Side-chain edits to an antibody Fv against a DUF465 protein

The target is a DUF465 domain-containing protein from Alphaproteobacteria, possibly just one domain of it: MNDLGPDPEAQLRERLAAARQEHADLDVAVQAISAMPTPSLGVLGRFKRRKLALKDEIAALEDQLTPDIIA

The starting Fv, with heavy and light chains each numbered sequentially: VH: QVQLVQSGAEVKKPGSSVKVSCKASGGTISLDDIHWVRQAPGQGLEWMGIIDILLGRTYYNQRFKGRVTITADESTSTAYMELSSLRSEDTAVYYCARVGMGDDFVMALDVWGQGTLVTVSS VL: DIVMTQTPLSLSVTPGQPASISCRSSQSLLDSWGYTGLHWYLQKPGQSPQLLIYELSNRFSGVPDRFSGSGSGTDFTLKISRVEAEDVGVYYCMQDEQAPATFGQGTKLEIK

This is the structural model for those sequences.
Amino acid sequence: MNDLGPDPEAQLRERLAAARQEHADLDVAVQAISAMPTPSLGVLGRFKRRKLALKDEIAALEDQLTPDIIA
Amino acid sequence: QVQLVQSGAEVKKPGSSVKVSCKASGGTISLDDIHWVRQAPGQGLEWMGIIDILLGRTYYNQRFKGRVTITADESTSTAYMELSSLRSEDTAVYYCARVGMGDDFVMALDVWGQGTLVTVSS
Amino acid sequence: DIVMTQTPLSLSVTPGQPASISCRSSQSLLDSWGYTGLHWYLQKPGQSPQLLIYELSNRFSGVPDRFSGSGSGTDFTLKISRVEAEDVGVYYCMQDEQAPATFGQGTKLEIK
Repeated sequence: MNDLGPDPEAQLRERLAAARQEHADLDVAVQAISAMPTPSLGVLGRFKRRKLALKDEIAALEDQLTPDIIA
Repeated sequence: QVQLVQSGAEVKKPGSSVKVSCKASGGTISLDDIHWVRQAPGQGLEWMGIIDILLGRTYYNQRFKGRVTITADESTSTAYMELSSLRSEDTAVYYCARVGMGDDFVMALDVWGQGTLVTVSS
Repeated sequence: DIVMTQTPLSLSVTPGQPASISCRSSQSLLDSWGYTGLHWYLQKPGQSPQLLIYELSNRFSGVPDRFSGSGSGTDFTLKISRVEAEDVGVYYCMQDEQAPATFGQGTKLEIK
């Protein structure tokens, strides 16, 4: 990846893809931890919080990538 | 702003069961973890278990050997704790509490119900 | 189960003086992310418990800055820099690093 750094939309799409991947990975981790007989309640809670924060970030990035309508 | 309101005091005989309710007002419990903690007269706090409402999972303190069942009804924002095969040692105030620090998944009990006295006597 | 041991079990303090409550865990409460699953609660007379300090040292919203938590590994301390009449009650440490969550025995604070 060379010099796409000045392109704001390409940077936003790259971050969106990364956030979606991290969210999917955390969803798998949360399901696995929650299935354990004696999970760390703290770890489970923090992973769920991070997953929800990523969901909010994804929504914000999707909004920023929505084109304006010119009358 | 969220309050947890519990059902009223109960008097029970040994060998029976009790079901205590915990209703959220001013909010919902759909993303919350709801814990149950009891306190025998003049004694400290004892953790009983938790329901993770989002994932539909429960975790119990094995000290109760399967006598505890925790459930929730999201449509009424109410959690329940049922304790079966009651003994006199189960006489206690039962509290529900939720996890949150402005975030529903933090393991810090920031909102507590008012407590429900359950008296077990013959 | 992780055993939480508090000392002292009872404390009588002159108003305006500092107070210190110790909590010791049978295992480390430090997780692999560097967080410590140790919390402090206060139960005032006739009331439900209320959160004071979460994750070792963070004051909960509305808790006066005269309360502070510290510690490492297995040894933890709650300090009140200047005790006031409203601080009376029973203080509990609690761990959630390993299920089942467990509380200390409580420390009753009274005004002399």

Every structure and outcome here is a computed prediction, and none is a laboratory measurement.

Variant 1. The edit puts phenylalanine in place of light Tyr35, a CDR-L1 residue that lies against target Arg46. It is predicted to be harmless, and the starting design remains the baseline. The ring still meets that arginine, while heavy Gly100 and Met101 pick up contacts with target Arg49. The tyrosine hydroxyl therefore seems dispensable.

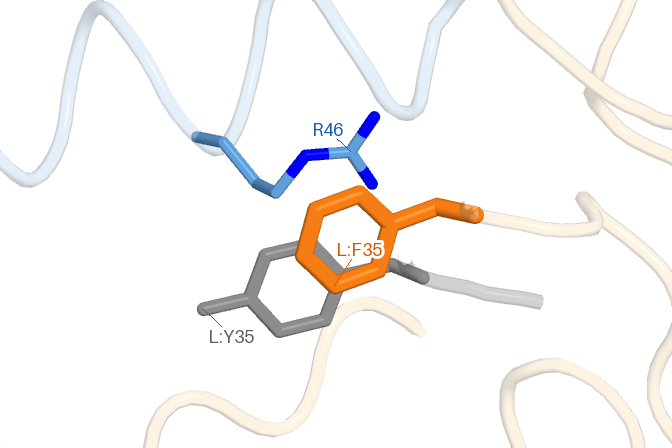
Phenylalanine (orange) in place of light Tyr35 (gray), with target Arg46 in blue. Only one of the repeated predictions is pictured each time, with dashes for its possible hydrogen bonds; the text goes by what most predictions agree on, which may be fewer bonds.

Variant 2. Tryptophan goes in place of heavy Ile50 in CDR-H2, which only grazes target Leu41. The variant ranks worse and is set aside. No reliable bound structure emerges, so contacts cannot explain the result, although the indole may simply be too large for this site.

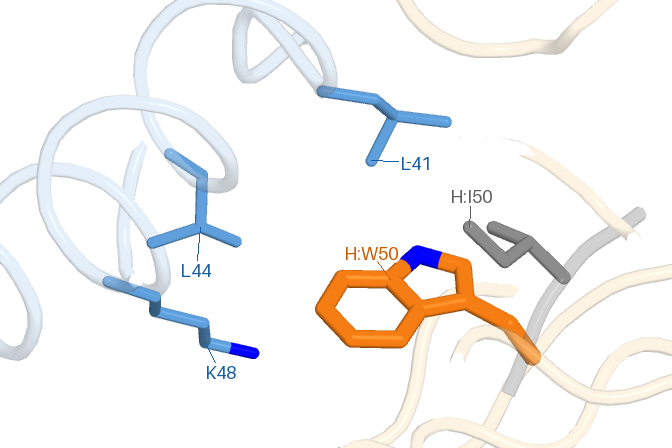
Tryptophan in place of heavy Ile50, with target Leu41, Leu44 and Lys48.

Variant 3. This variant has glutamate in place of light Trp33, whose ring in CDR-L1 rests on target Val43 and Phe47. The edit is predicted to improve binding and enters the baseline. The glutamate keeps the contact with target Phe47 and forms salt bridges with target Arg46 and Arg50. Elsewhere, heavy Gly100 and Phe105 gain backbone hydrogen bonds to target Arg49, and heavy Met101 reaches target Lys48. A carboxylate probably suits this arginine-rich stretch of helix better than a large neutral ring does.

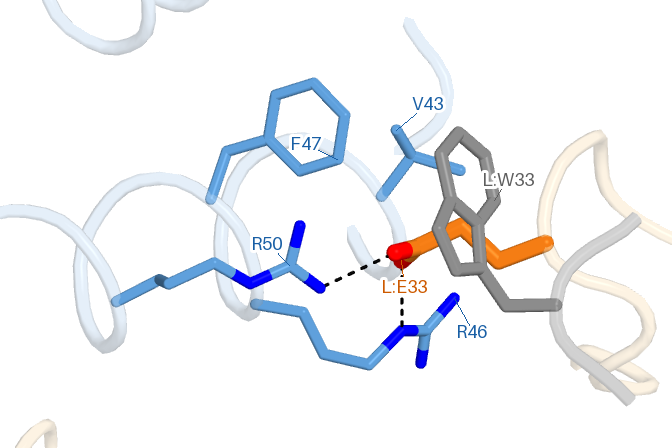
Glutamate in place of light Trp33, with target Val43, Arg46, Phe47 and Arg50.

Variant 4. Here tryptophan stands in place of light Tyr35, the ring beside target Arg46. The variant is expected to be a weaker binder and is not kept. Tryptophan also touches that arginine, but the salt bridge from light Glu33 to it is lost. The larger ring may disturb the geometry that the neighboring charge pair needs.

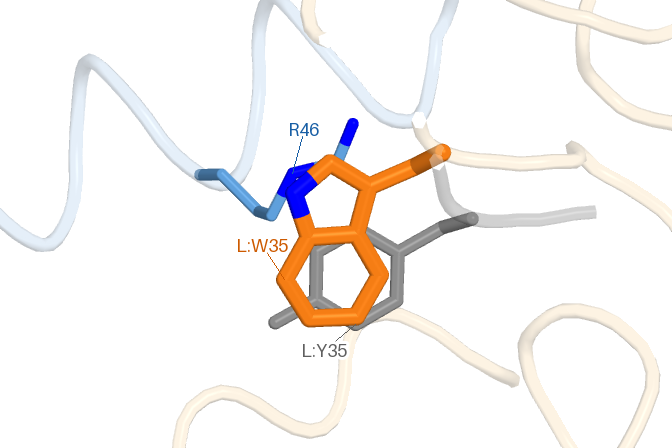
Tryptophan in place of light Tyr35, with target Arg46.

Variant 5. Valine is tried in place of heavy Leu55, a CDR-H2 residue in contact with target Val30 and Lys48. The edit is predicted to be harmful, so leucine stays. Valine meets target Ser34 instead of those two partners. Heavy Ile50 also leaves target Leu41, and CDR-H3 gains some packing but loses a hydrogen bond. The shorter side chain probably cannot span the surface that leucine covers.

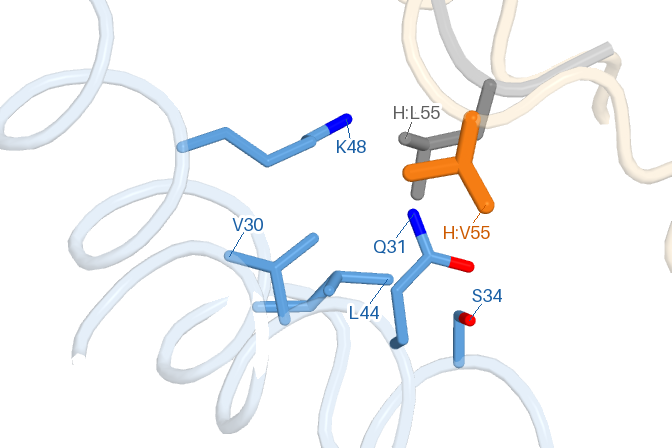
Valine in place of heavy Leu55, with target Val30, Ser34, Leu44 and Lys48.

Variant 6. Arginine in place of light Glu97 reverses the charge of a CDR-L3 residue that hydrogen-bonds to target Ser40. The edit is predicted to be tolerated, with no change of baseline. Arginine bonds to the same serine through its backbone, while heavy Ile50 loses contact with target Leu41. A main-chain bond needs no particular side chain, which may explain why charge matters so little here.

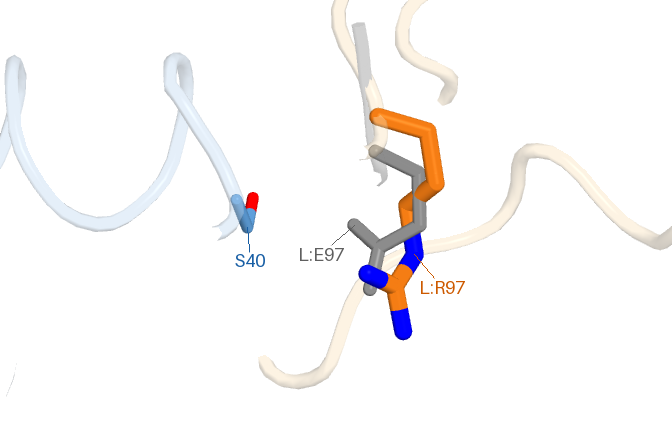
Arginine in place of light Glu97, with target Ser40.

Variant 7. Glutamine in place of light Glu97 removes the charge from this partner of target Ser40 while keeping its shape. The variant ranks about level with the baseline, which stands. The amide also hydrogen-bonds to the serine, suggesting that a neutral polar group serves as well as an acid.

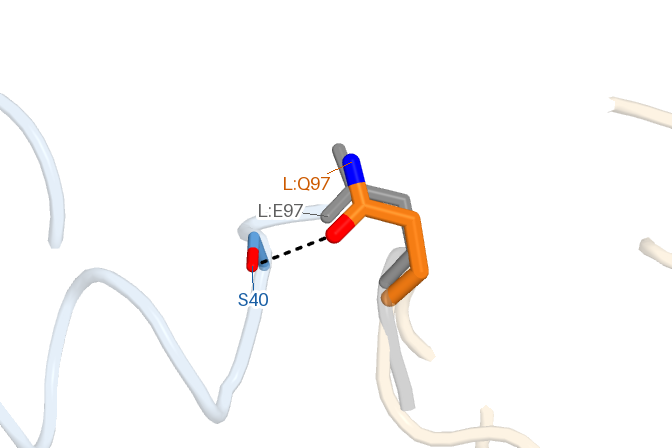
Glutamine in place of light Glu97, with target Ser40.

Variant 8. In CDR-H3, tryptophan goes in place of heavy Val106, whose backbone hydrogen-bonds to target Arg49. This is predicted to impair binding and is dropped. The bond disappears, and the indole hardly reaches the arginine. Heavy Met101 and Met107 gain contacts, but heavy Ile50 and Leu54 lose theirs with target Leu41 and Lys48, respectively. The added bulk seems to shift the loop while contributing little contact of its own.

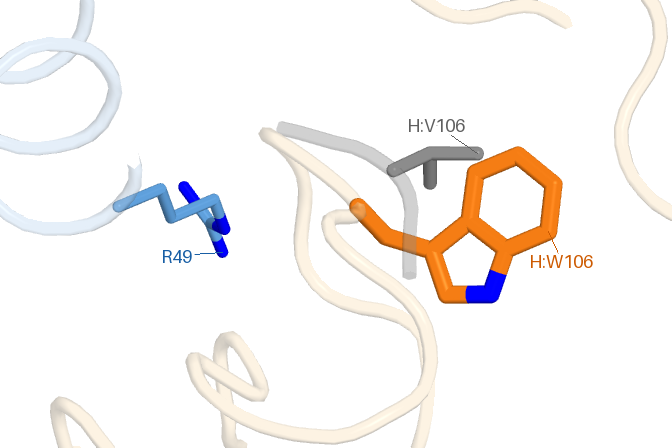
Tryptophan in place of heavy Val106, with target Arg49.

Variant 9. The edit is phenylalanine in place of heavy Leu55, which sits against target Val30 and Lys48. It is predicted to be damaging, and the baseline keeps leucine. The ring touches target Lys48 and Lys51 but leaves Val30. Heavy Leu54 and Met101 come away from target Lys48, and heavy Arg57 loses its hydrogen bond to target Ser34. These losses among the neighbors may account for the cost.

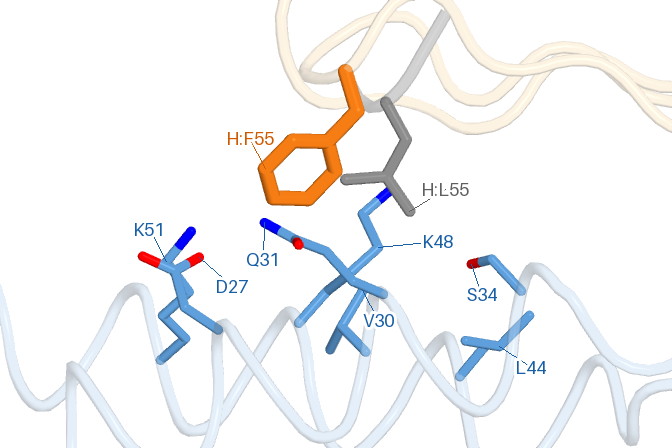
Phenylalanine in place of heavy Leu55, with target Val30, Ser34, Lys48 and Lys51.

Variant 10. Tyrosine is set in place of heavy Gly100, a CDR-H3 residue with a backbone hydrogen bond to target Arg49. The edit is predicted to be harmless but is not carried forward. The bond survives, heavy Met101 gains contact with target Gly45, and heavy Ile50 parts from target Leu41. This position apparently works through its main chain and has room for a ring.

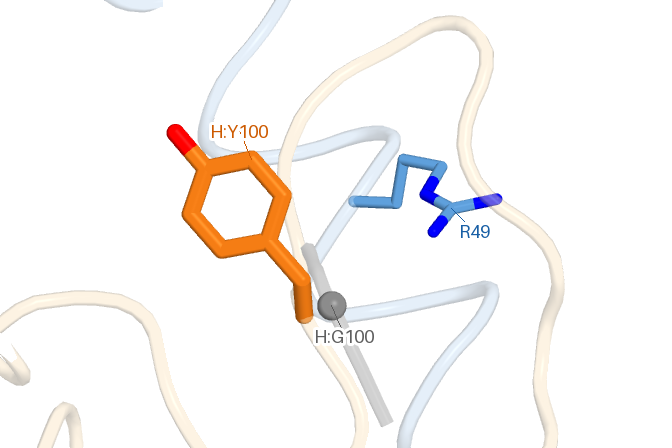
Tyrosine in place of heavy Gly100, with target Arg49.

Variant 11. This variant carries arginine in place of light Glu33, which pairs with target Arg46 and Arg50 and touches Phe47. It ranks worse, so glutamate is retained. Contact with target Phe47 persists, but both salt bridges vanish and a positive charge now lies near target Arg46. A few contacts with target residues from Thr38 to Gly42 also change. Lost attraction and added repulsion are the likely cause, in keeping with the advantage of glutamate over tryptophan here.

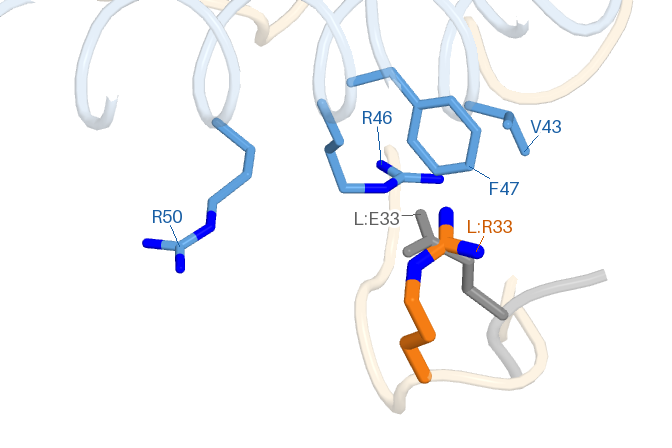
Arginine in place of light Glu33, with target Val43, Arg46, Phe47 and Arg50.

Variant 12. Asparagine goes in place of heavy Met107, which extends from CDR-H3 onto target Gly45 and Arg49. The edit is predicted to be advantageous, and this variant becomes the baseline. Asparagine sits against target Gly42 and hydrogen-bonds to its backbone. Heavy Met101 gains contacts with target Gly45 and Leu52, and heavy Asp103 forms a salt bridge with target Arg49, while heavy Gly100, Phe105 and Val106 give up their backbone bonds to that arginine. Glycine leaves the target's main chain accessible, which probably suits a short amide, though the rearranged loop contacts may also contribute.

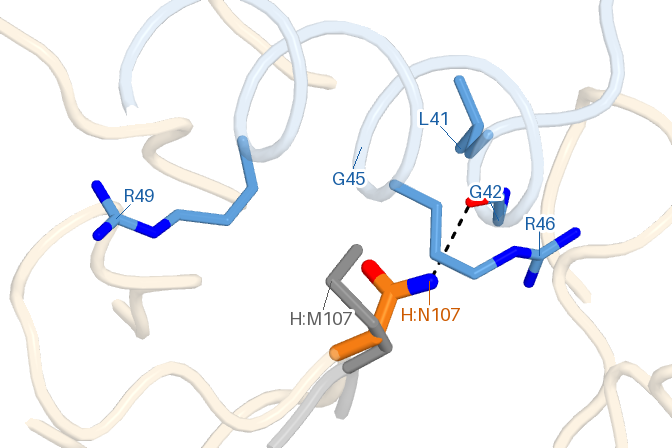
Asparagine in place of heavy Met107, with target Gly42, Gly45 and Arg49.

Variant 13. Glutamine is tried in place of light Ala99, a CDR-L3 residue that touches target Thr38, Pro39 and Leu41 and shares a main-chain hydrogen bond with the proline. The edit is predicted to be tolerated, and the baseline is unchanged. Glutamine keeps the contacts with target Thr38 and Leu41 and bonds to the proline's backbone through its side chain. Some contacts with target Ser34 and Gly42 are lost elsewhere. One way of holding this target loop seems to substitute for another.

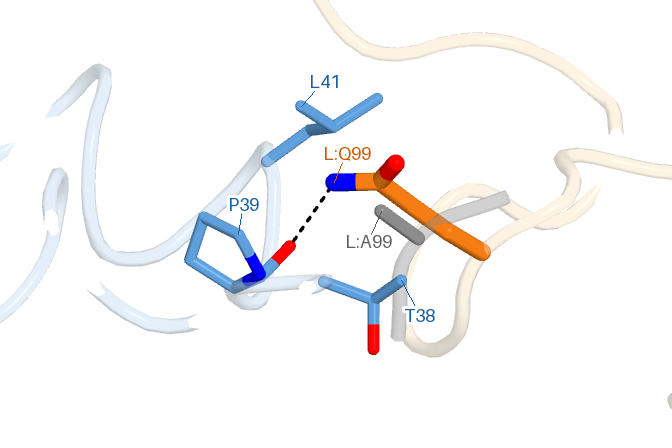
Glutamine in place of light Ala99, with target Thr38, Pro39 and Leu41.

Variant 14. Tryptophan stands in place of heavy Leu55, which in the current baseline touches target Val30, Leu44 and Lys48. The variant ranks about the same and is not adopted. Like phenylalanine, the indole lies on target Lys48 and Lys51. Several contacts with target Ser34 and Ala35 disappear, but heavy Leu31, Trp47 and Tyr59 make new ones with target Lys48, Leu41 and Pro37, respectively. These gains may offset the losses. Size alone cannot explain this position, and valine and phenylalanine are judged against an earlier baseline.

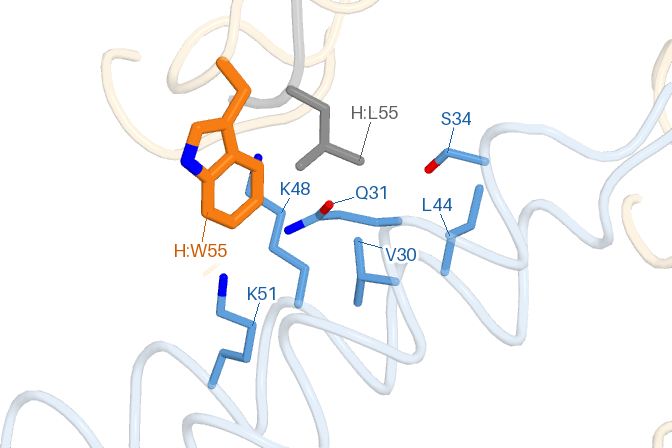
Tryptophan in place of heavy Leu55, with target Val30, Leu44, Lys48 and Lys51.

Variant 15. In CDR-L1, tyrosine goes in place of light Asp31, which touches target Val43 and forms a salt bridge with target Arg46. The result is expected to be a weaker binder, so aspartate stays. Tyrosine preserves the valine contact but cannot make the salt bridge. Light Glu33 and heavy Phe105 also lose their hold on target Arg46, suggesting that the aspartate helps position this arginine for several partners.

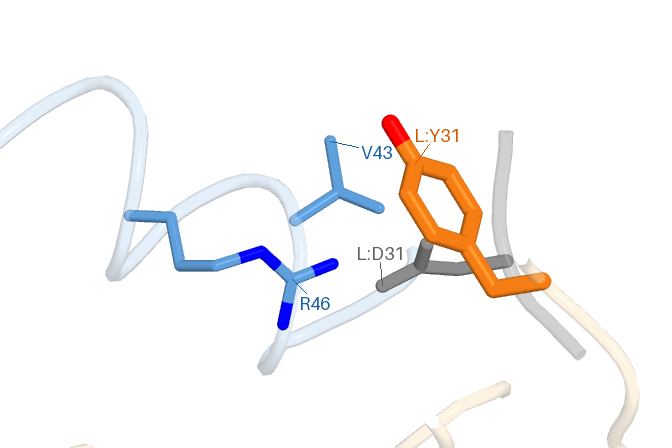
Tyrosine in place of light Asp31, with target Val43 and Arg46.

Variant 16. The edit puts threonine in place of light Asp96, a CDR-L3 residue that rests on target Leu41 and makes main-chain hydrogen bonds with it and with target Gly42. It is predicted to be harmless, leaving the baseline as it is. The bonds persist although the packing against the leucine is lost. Light Gln98 gains contact with target Thr38, and heavy Asp103 no longer lies near the like charge of target Asp56. The backbone probably does most of the work at this position.

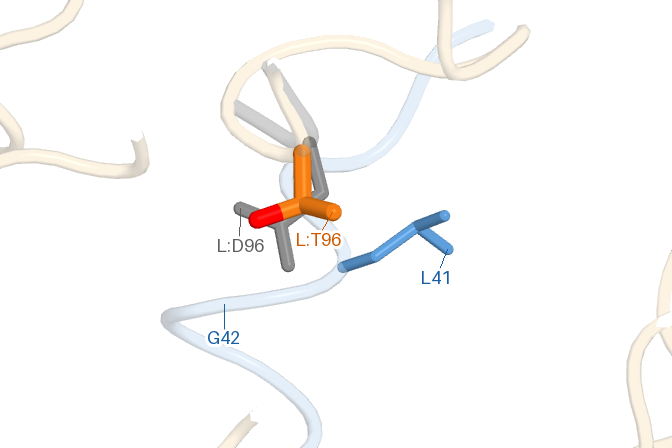
Threonine in place of light Asp96, with target Leu41 and Gly42.

Variant 17. Asparagine is set in place of heavy Ile50, which now lies against target Leu41. The edit is predicted to be tolerated, and the baseline keeps isoleucine. Asparagine only brushes the leucine, so this hydrophobic contact seems to add little. Taken with the tryptophan result, this suggests that the site accepts lost contact more readily than added bulk.

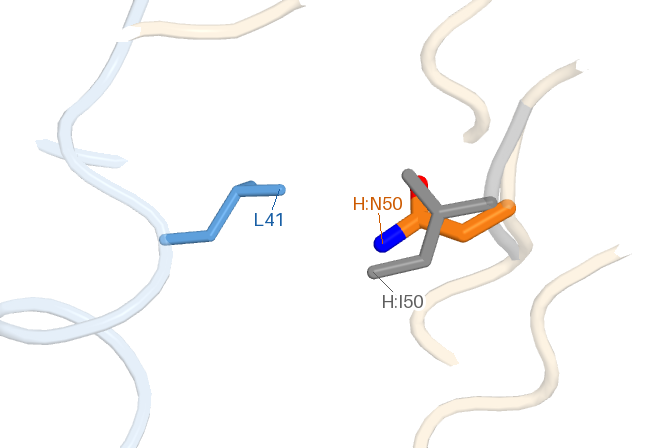
Asparagine in place of heavy Ile50, with target Leu41.

The best design overall is variant 12, which carries glutamate in place of light Trp33 and asparagine in place of heavy Met107. It ranks far better than the start, and its interface is predicted with moderate confidence.

Its sequence is: VH: QVQLVQSGAEVKKPGSSVKVSCKASGGTISLDDIHWVRQAPGQGLEWMGIIDILLGRTYYNQRFKGRVTITADESTSTAYMELSSLRSEDTAVYYCARVGMGDDFVNALDVWGQGTLVTVSS VL: DIVMTQTPLSLSVTPGQPASISCRSSQSLLDSEGYTGLHWYLQKPGQSPQLLIYELSNRFSGVPDRFSGSGSGTDFTLKISRVEAEDVGVYYCMQDEQAPATFGQGTKLEIK

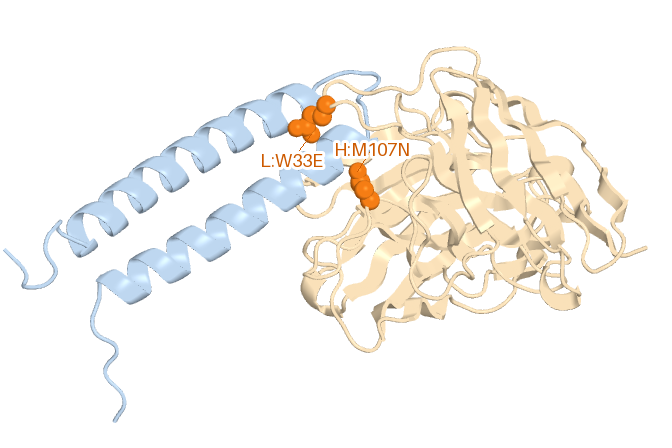
The whole final complex, with the target in pale blue, the binder in pale orange and the side chains that differ from the start as orange spheres.

Against this target, the predictions favor acidic side chains facing the basic helix. Light Asp31, Glu33 and Glu55 surround target Arg46, and light Glu33 also reaches target Arg50. Heavy Asp33 and Asp52 pair with target Lys48, and heavy Asp103 with target Arg49. Of these acids, only those at light 31 and 33 are tested directly. Beside them, tyrosine or phenylalanine at light 35 covers target Arg46.

The predictions also favor a short amide at heavy 107 to meet the backbone of target Gly42, and leucine at heavy 55 to span target Val30, Leu44 and Lys48, with tryptophan tolerated there. Heavy Met101 and Phe105 supply further packing along the helix, and heavy Arg57 and Tyr59 hold target Ser34, though none of these is varied. Light 96, 97 and 99 engage the target from Thr38 to Gly42 largely through backbone bonds and accept the substitutions tried, as does heavy 100.

The choices that the predictions disfavor are a positive charge at light 33, an aromatic ring instead of the acid at light 31 or 33, valine or phenylalanine at heavy 55, and tryptophan at light 35, heavy 50 or heavy 106.